# Point variants of a minibinder against archaeal ribonuclease P protein component 4

The binder covered a mostly helical surface of archaeal ribonuclease P protein component 4, where arginines lay among leucine, isoleucine and tyrosine side chains. The starting design, a 67-residue minibinder, faced this surface with its second and third helices.

Target sequence: MRRRKDNHKARDLALQRMERLFMLAAAVHSAHPERSDRYVQIARRISTRTRVRMPRLLKRLFCKHCGSYLSASVSRVRLRDGVLTTTCLSCGEQTRRPYARPKATERFDQDRTGS

Starting binder sequence: HYMERLREMFDEAVELAEAGEINAFFDTMLQFIELAHDTGALSDKEINEALEDLTDKFFDMLDESNQ

Predicted starting complex, target first:
Amino acid sequence: MRRRKDNHKARDLALQRMERLFMLAAAVHSAHPERSDRYVQIARRISTRTRVRMPRLLKRLFCKHCGSYLSASVSRVRLRDGVLTTTCLSCGEQTRRPYARPKATERFDQDRTGS
Amino acid sequence: HYMERLREMFDEAVELAEAGEINAFFDTMLQFIELAHDTGALSDKEINEALEDLTDKFFDMLDESNQ
Repeated sequence: MRRRKDNHKARDLALQRMERLFMLAAAVHSAHPERSDRYVQIARRISTRTRVRMPRLLKRLFCKHCGSYLSASVSRVRLRDGVLTTTCLSCGEQTRRPYARPKATERFDQDRTGS
Repeated sequence: HYMERLREMFDEAVELAEAGEINAFFDTMLQFIELAHDTGALSDKEINEALEDLTDKFFDMLDESNQ
């Protein structure tokens, strides 16, 4: 049981480190997009080495095919027929996922496409 | 004086890595990167070399803590 408690803390630290790296990637992207890509790769390596799954929100911020950080300027998001398609403008690869409009926002339909 | 602050942060990170203080090392590595970016005090070559060294130290410590 001692190692279980340590595993919880290690998992929380890995997640915190991944999040901090993505915040840094966002902050430097306009000036140094290649460094944003490097910070993303460090976060992916943390996920692999610790065996802690990267949260889906962070997985949306980079291209799984080429590893580029996906800011609004290097990605395009389209919503069509309940499918959200993200296109990496660095390599052209697309990732699709189903999208269901949240019930709490059906009267606040402010994100019609690509938010 | 930003160069002095960056050098101090790098040296601190190295000491923390030698001491096995992975949490403090990670925090110092991020502060170094943030200051280097905000100030522009380091060239791209200097930043790349520093980050390669710091990243290698971080993952070495991380691999040891996962055993």

All structures and binding outcomes were computed, and none had experimental backing. Each variant was compared with its parent, the best design up to that point. Mutations always refer to binder residues.

(1) With Asn66→Asp applied to the starting design, binding was predicted to stay about level. Asn66, at the end of helix 3, had formed a hydrogen bond to the backbone of target Arg49, whereas the aspartate held no persistent contact. That bond therefore appeared to contribute little, and the mutation was not kept.

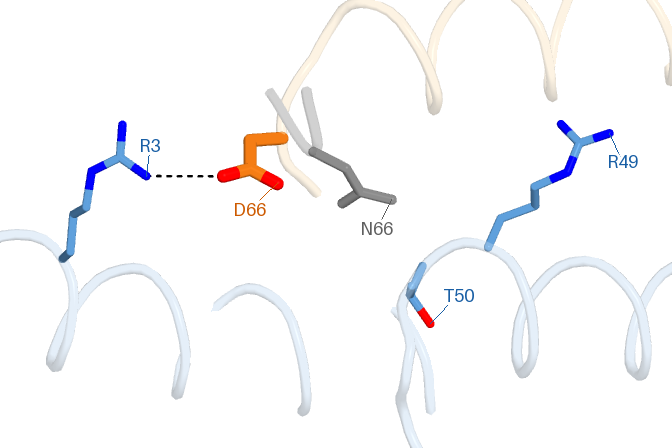
Asn66→Asp near target Arg3, Arg49 and Thr50, with the old side chain in gray, the new one in orange and target residues in blue. Each close-up shows one of several predicted models, with close polar atoms joined by dashes; the discussion ignores those that don't recur across predictions.

(2) Phe26→Asp yielded a looser predicted binder. In helix 2 of the parent, Phe26 rested against target Arg17 and Leu21, but the variant could not be placed reliably on the target. A ring can cover both a leucine and the hydrocarbon stem of an arginine, and a short carboxylate probably could not replace that cover, despite its complementary charge. Phe26 was retained.

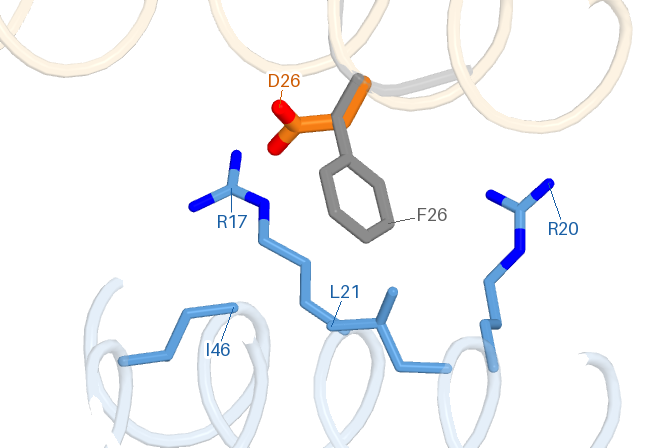
Phe26→Asp laid onto the parent's pose, with target Arg17, Arg20, Leu21 and Ile46.

(3) When Phe59→Gln was introduced, the modelled complex was weaker. Phe59 projected from helix 3 into a patch formed by target Ile42, Arg45, Ile46 and Arg49. With glutamine, no well-defined binding mode emerged, suggesting that these isoleucines and arginine stems needed a large nonpolar partner. The parent was unchanged.

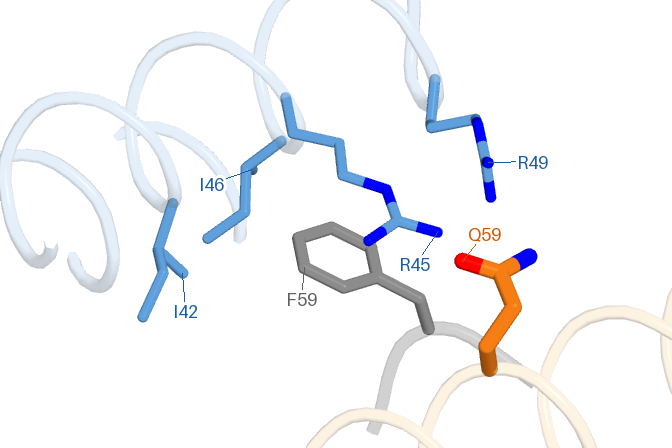
Phe59→Gln superimposed on the parent's pose, among target Ile42, Arg45, Ile46 and Arg49.

(4) With Ile33→Val, predicted binding went up. Ile33 in helix 2 had pressed against target Leu24 and Tyr39, which the valine, one carbon smaller, only grazed. Reduced contact did not itself explain the gain, although the smaller side chain may have let the neighboring surfaces settle together. This variant became the parent.

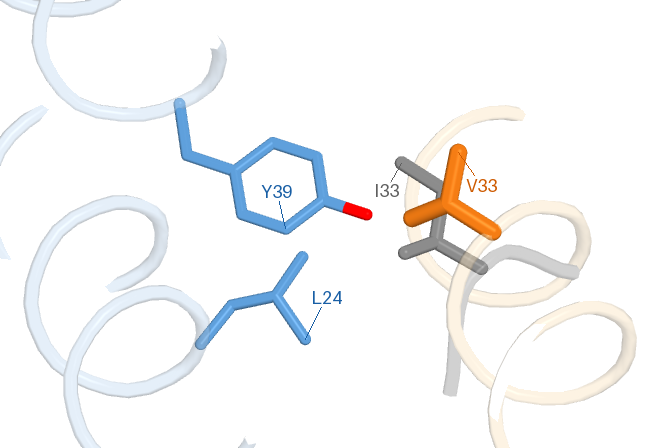
Ile33→Val beside target Leu24 and Tyr39.

(5) His37→Glu, applied to the Val33 parent, gave a far looser binder in the prediction. His37 in helix 2 lay against target Val28 and His32 and hydrogen-bonded to Arg35, while the variant's placement was uncertain. Glutamate might have been expected to pair with the arginine, but it was probably a poor substitute for a ring at this partly nonpolar site. Histidine was kept.

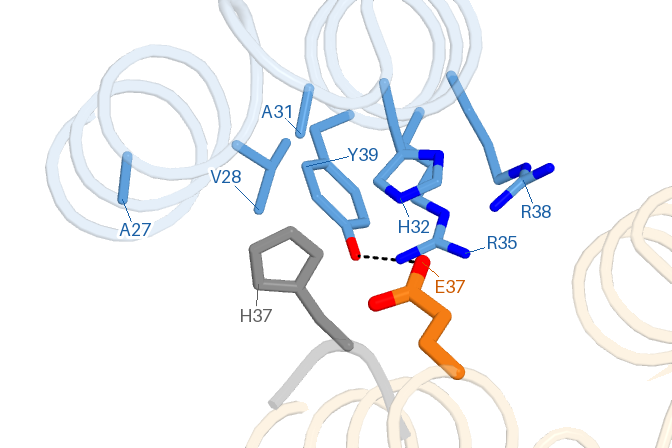
His37→Glu with nearby target residues, including Val28, His32, Arg35 and Tyr39.

(6) When Leu62→Arg was introduced, the predicted complex was much weaker. Leu62, late in helix 3, had contacted target Thr50, and no dependable arrangement was found for the variant. The mutation put a long, positively charged side chain in place of a compact nonpolar one, plausibly repelling the arginine-rich surface. It was discarded.

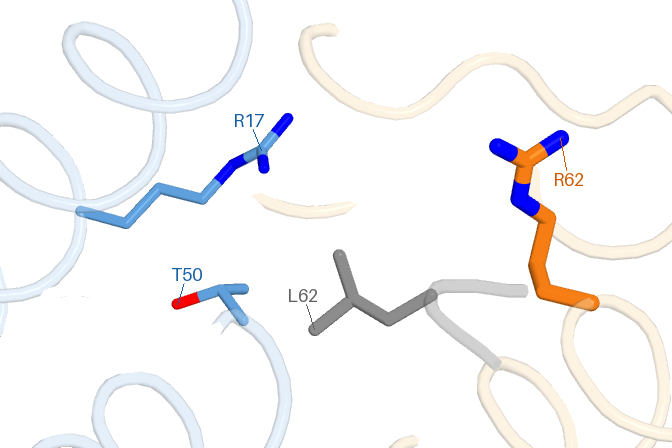
Leu62→Arg laid onto the parent's pose, with target Arg17 and Thr50.

(7) With Glu34→Phe, computed binding fell sharply. Glu34 in helix 2 only brushed target Leu24, yet its replacement left the binding mode unresolved. So slight a contact did not account for the loss; crowding by the ring and removal of negative charge near a basic target were both possible causes. Glu34 stayed.

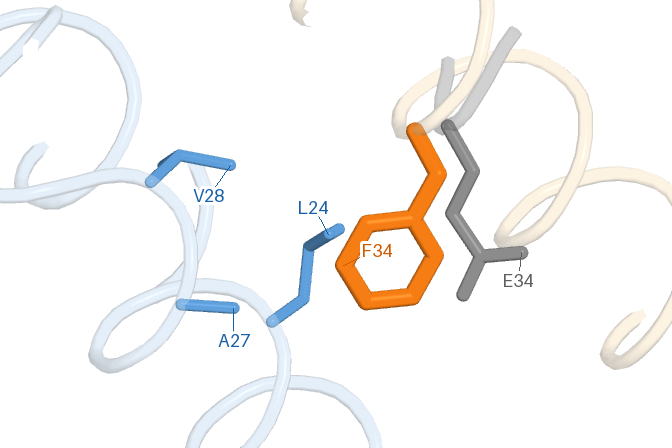
Glu34→Phe near target Leu24, Ala27 and Val28.

(8) Asp27→Gly yielded a much looser predicted binder. Asp27 had formed a salt bridge with target Arg20, and the variant had no reliable position on the target. Glycine removed the charged group and also tends to destabilize helices, so both the lost ion pair and a less stable helix 2 may have contributed. The mutation was dropped.

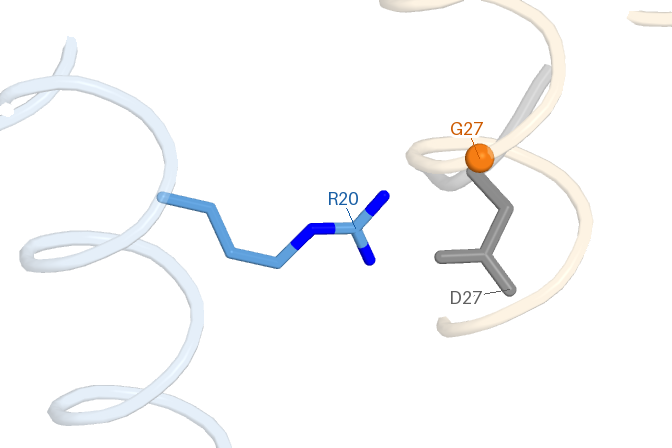
Asp27→Gly superimposed on the parent's pose, opposite target Arg20.

(9) When Asp56→Gln was introduced, the complex was predicted to be weaker. The salt bridge from Asp56 in helix 3 to target Arg45 disappeared, and glutamine made no lasting contact in its place. A neutral polar group apparently could not stand in for the charge, and aspartate was retained.

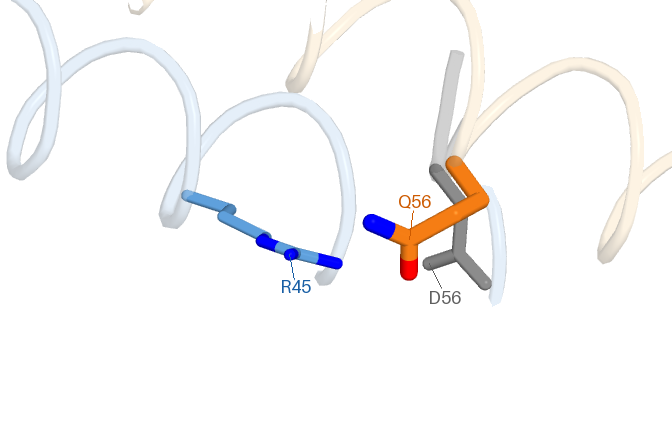
Asp56→Gln beside target Arg45.

(10) With Leu62→Tyr, predicted binding dropped steeply. Whereas leucine had sat against target Thr50, the tyrosine variant could not be modelled in a trustworthy orientation. Because tyrosine is neutral, repulsion could not explain both replacements at this position. Their shared features, greater size and a polar tip, suggested a site suited to a compact aliphatic residue. Leu62 remained.

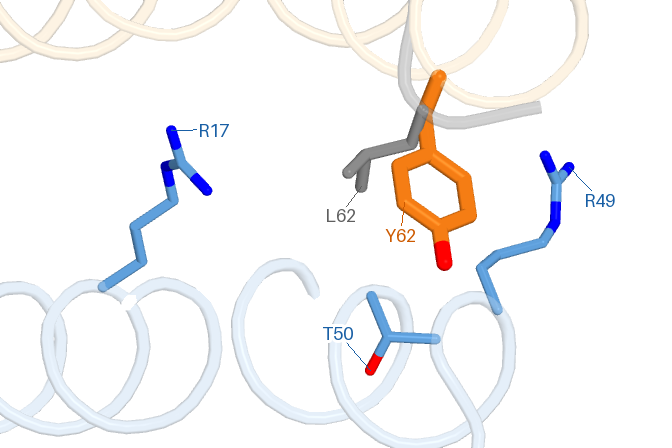
Leu62→Tyr with target Arg17, Arg49 and Thr50.

(11) Glu52→Asp yielded a tighter predicted binder. Glu52 in helix 3 had made only marginal contact with target Arg38, whereas aspartate formed a salt bridge with it. The charge was unchanged, so the gain probably came from geometry, with the shorter, less flexible side chain holding its carboxylate where the arginine could meet it. Ile33→Val/Glu52→Asp became the parent.

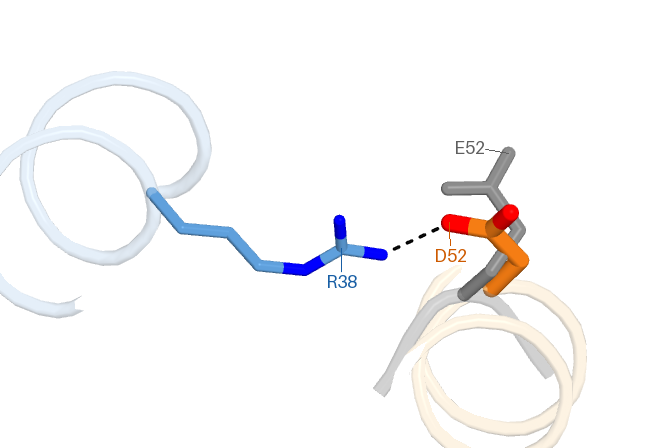
Glu52→Asp beside target Arg38.

(12) When His37→Phe was introduced into this parent, the predicted strength of the complex was essentially no different. Phenylalanine kept histidine's packing against target Arg35 but lost the hydrogen bond. Elsewhere, binder Asn23 gained contact with target Leu13, and binder Leu51 lost contact with target Ile42. A ring seemed sufficient at position 37, although these changes may have offset one another. Histidine was retained.

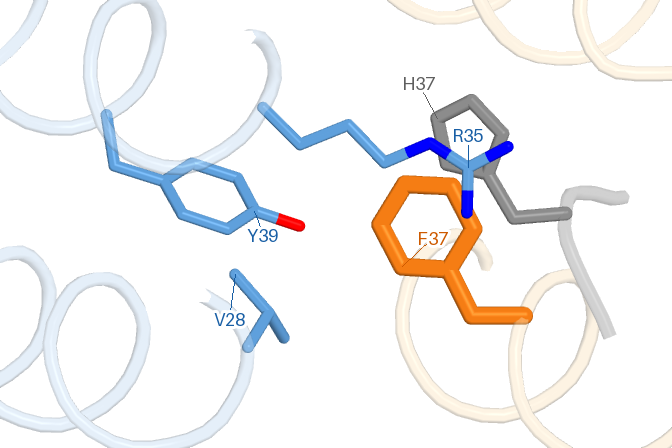
His37→Phe with target Val28, Arg35 and Tyr39.

(13) With His37→Glu applied again, now in the presence of Asp52, computed binding went far down. The parent's histidine both lay against and hydrogen-bonded to target Arg35, and the variant gave no convincing complex. Together with the tolerance of phenylalanine, this suggested that a ring served the site better than a carboxylate. The parent stood.

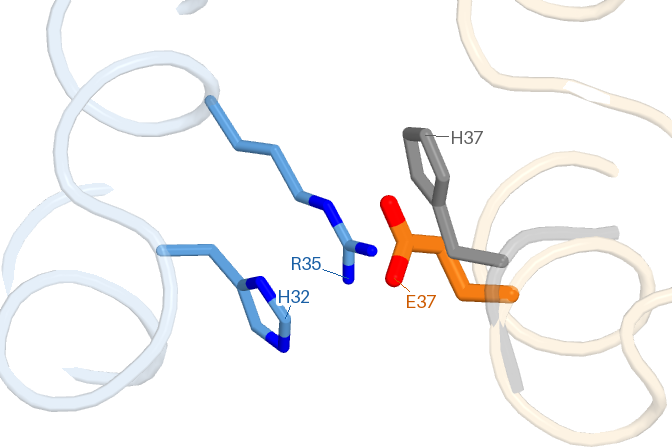
His37→Glu laid onto the parent's pose, with target His32 and Arg35.

(14) Gln31→Glu produced a far looser binder in the model. Gln31 in helix 2 had no consistent contact with the target, and the variant's binding mode was uncertain, so the contacts offered no explanation. Repulsion from the binder's own Asp27 and Glu34, each about a helical turn away, was one possibility. Gln31 was kept.

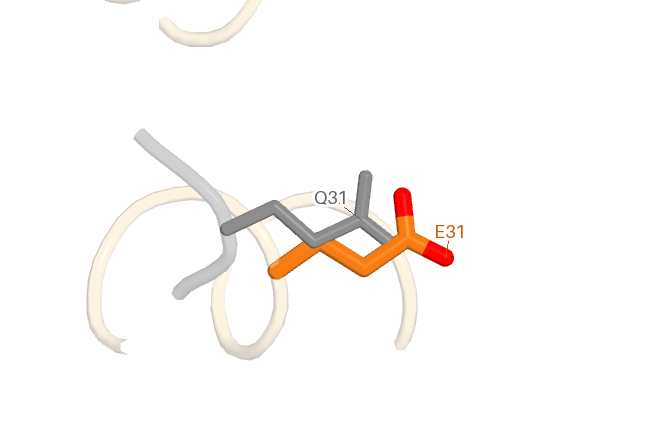
Gln31→Glu, with no target residue close enough to be drawn.

(15) When Asp56→Thr was introduced, the modelled complex was much weaker. Threonine could not reproduce the salt bridge to target Arg45, and the binder was no longer placed with any certainty. Both neutral replacements thus pointed to a need for the charge. The larger loss here may have reflected the poor fit of a β-branched residue in a helix. Asp56 stayed.

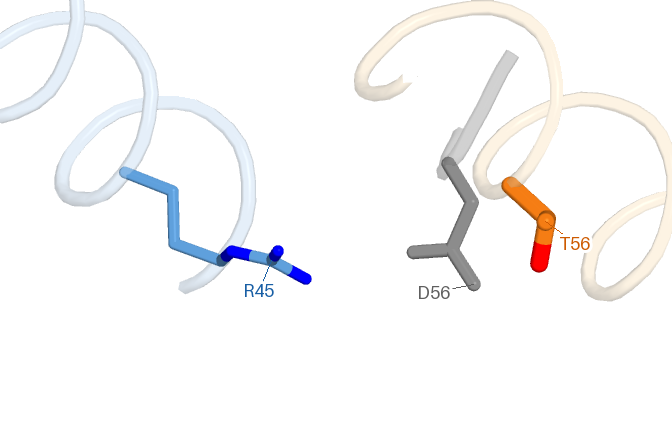
Asp56→Thr beside target Arg45.

(16) With Ile47→Phe, predicted binding rose. Ile47 in helix 3 had no stable target contact in the parent, whereas the phenylalanine reached target Arg35 and the binder shifted on the surface. Binder Asn23 gained hydrogen bonds to target Gln16 and, through its own backbone, to target Arg17, which also formed a new salt bridge with binder Asp27. Packing was lost between binder Leu30 and target Arg20, and between binder His37 and target Arg35. Aromatic rings pair well with arginine, but the gain may have owed as much to the repositioning. The mutation was kept.

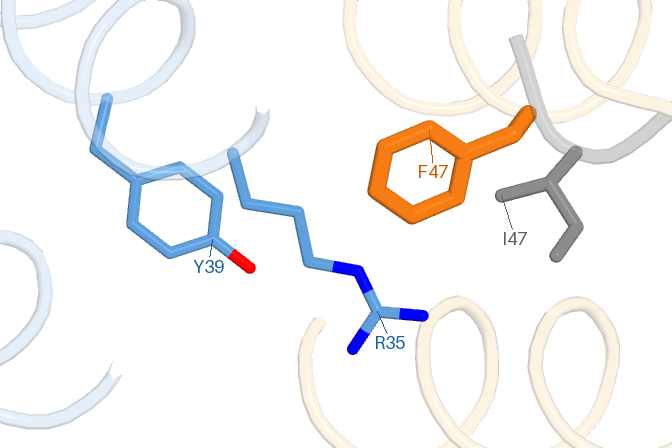
Ile47→Phe with target Arg35 and Tyr39.

The best design of the series carried Ile33→Val/Ile47→Phe/Glu52→Asp. It was predicted to bind far better than the starting design, and its interface was modelled with confidence.

Final binder sequence: HYMERLREMFDEAVELAEAGEINAFFDTMLQFVELAHDTGALSDKEFNEALDDLTDKFFDMLDESNQ

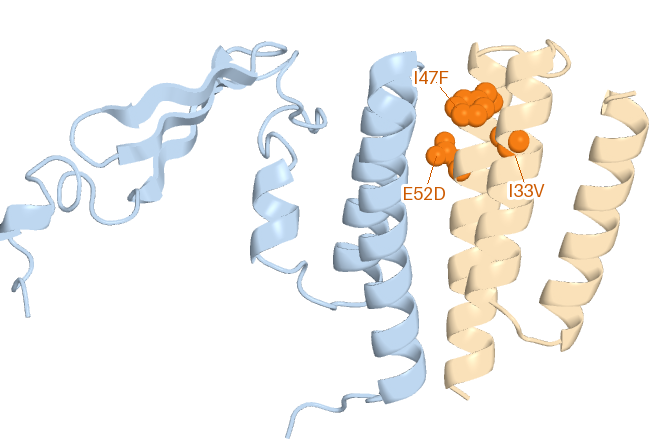
The whole final complex, with the target in pale blue, the binder in pale orange and the side chains that differ from the start as orange spheres.

Overall, the predictions favored a nonpolar core bordered by well-placed acids. In the final model, binder Phe26 met target Arg17 and Leu21, and binder Phe59 met target Arg45, Ile46 and Arg49; both positions appeared to need large nonpolar side chains. Position 62, by then against target Ala10 and Leu13, had favored leucine over larger, more polar residues. Binder Leu30, Leu51, Thr55 and Phe58 also lined the interface but were not varied. Near target Arg35, the predictions favored rings, with phenylalanine at binder position 47 and histidine or phenylalanine at 37, while position 33 did better with valine than isoleucine.

Around this core, the predictions favored aspartate at binder position 27 facing target Arg17 and Arg20, at 52 facing Arg38 and Arg45, and at 56 facing Arg45. They also favored keeping binder Glu34, which in the final model hydrogen-bonded to target Tyr39. The changes to avoid were neutral replacements of these acids, polar residues in the core, and negative charge added merely because the target is basic, which lowered predicted binding at positions 26, 31 and 37 and brought no gain at 66.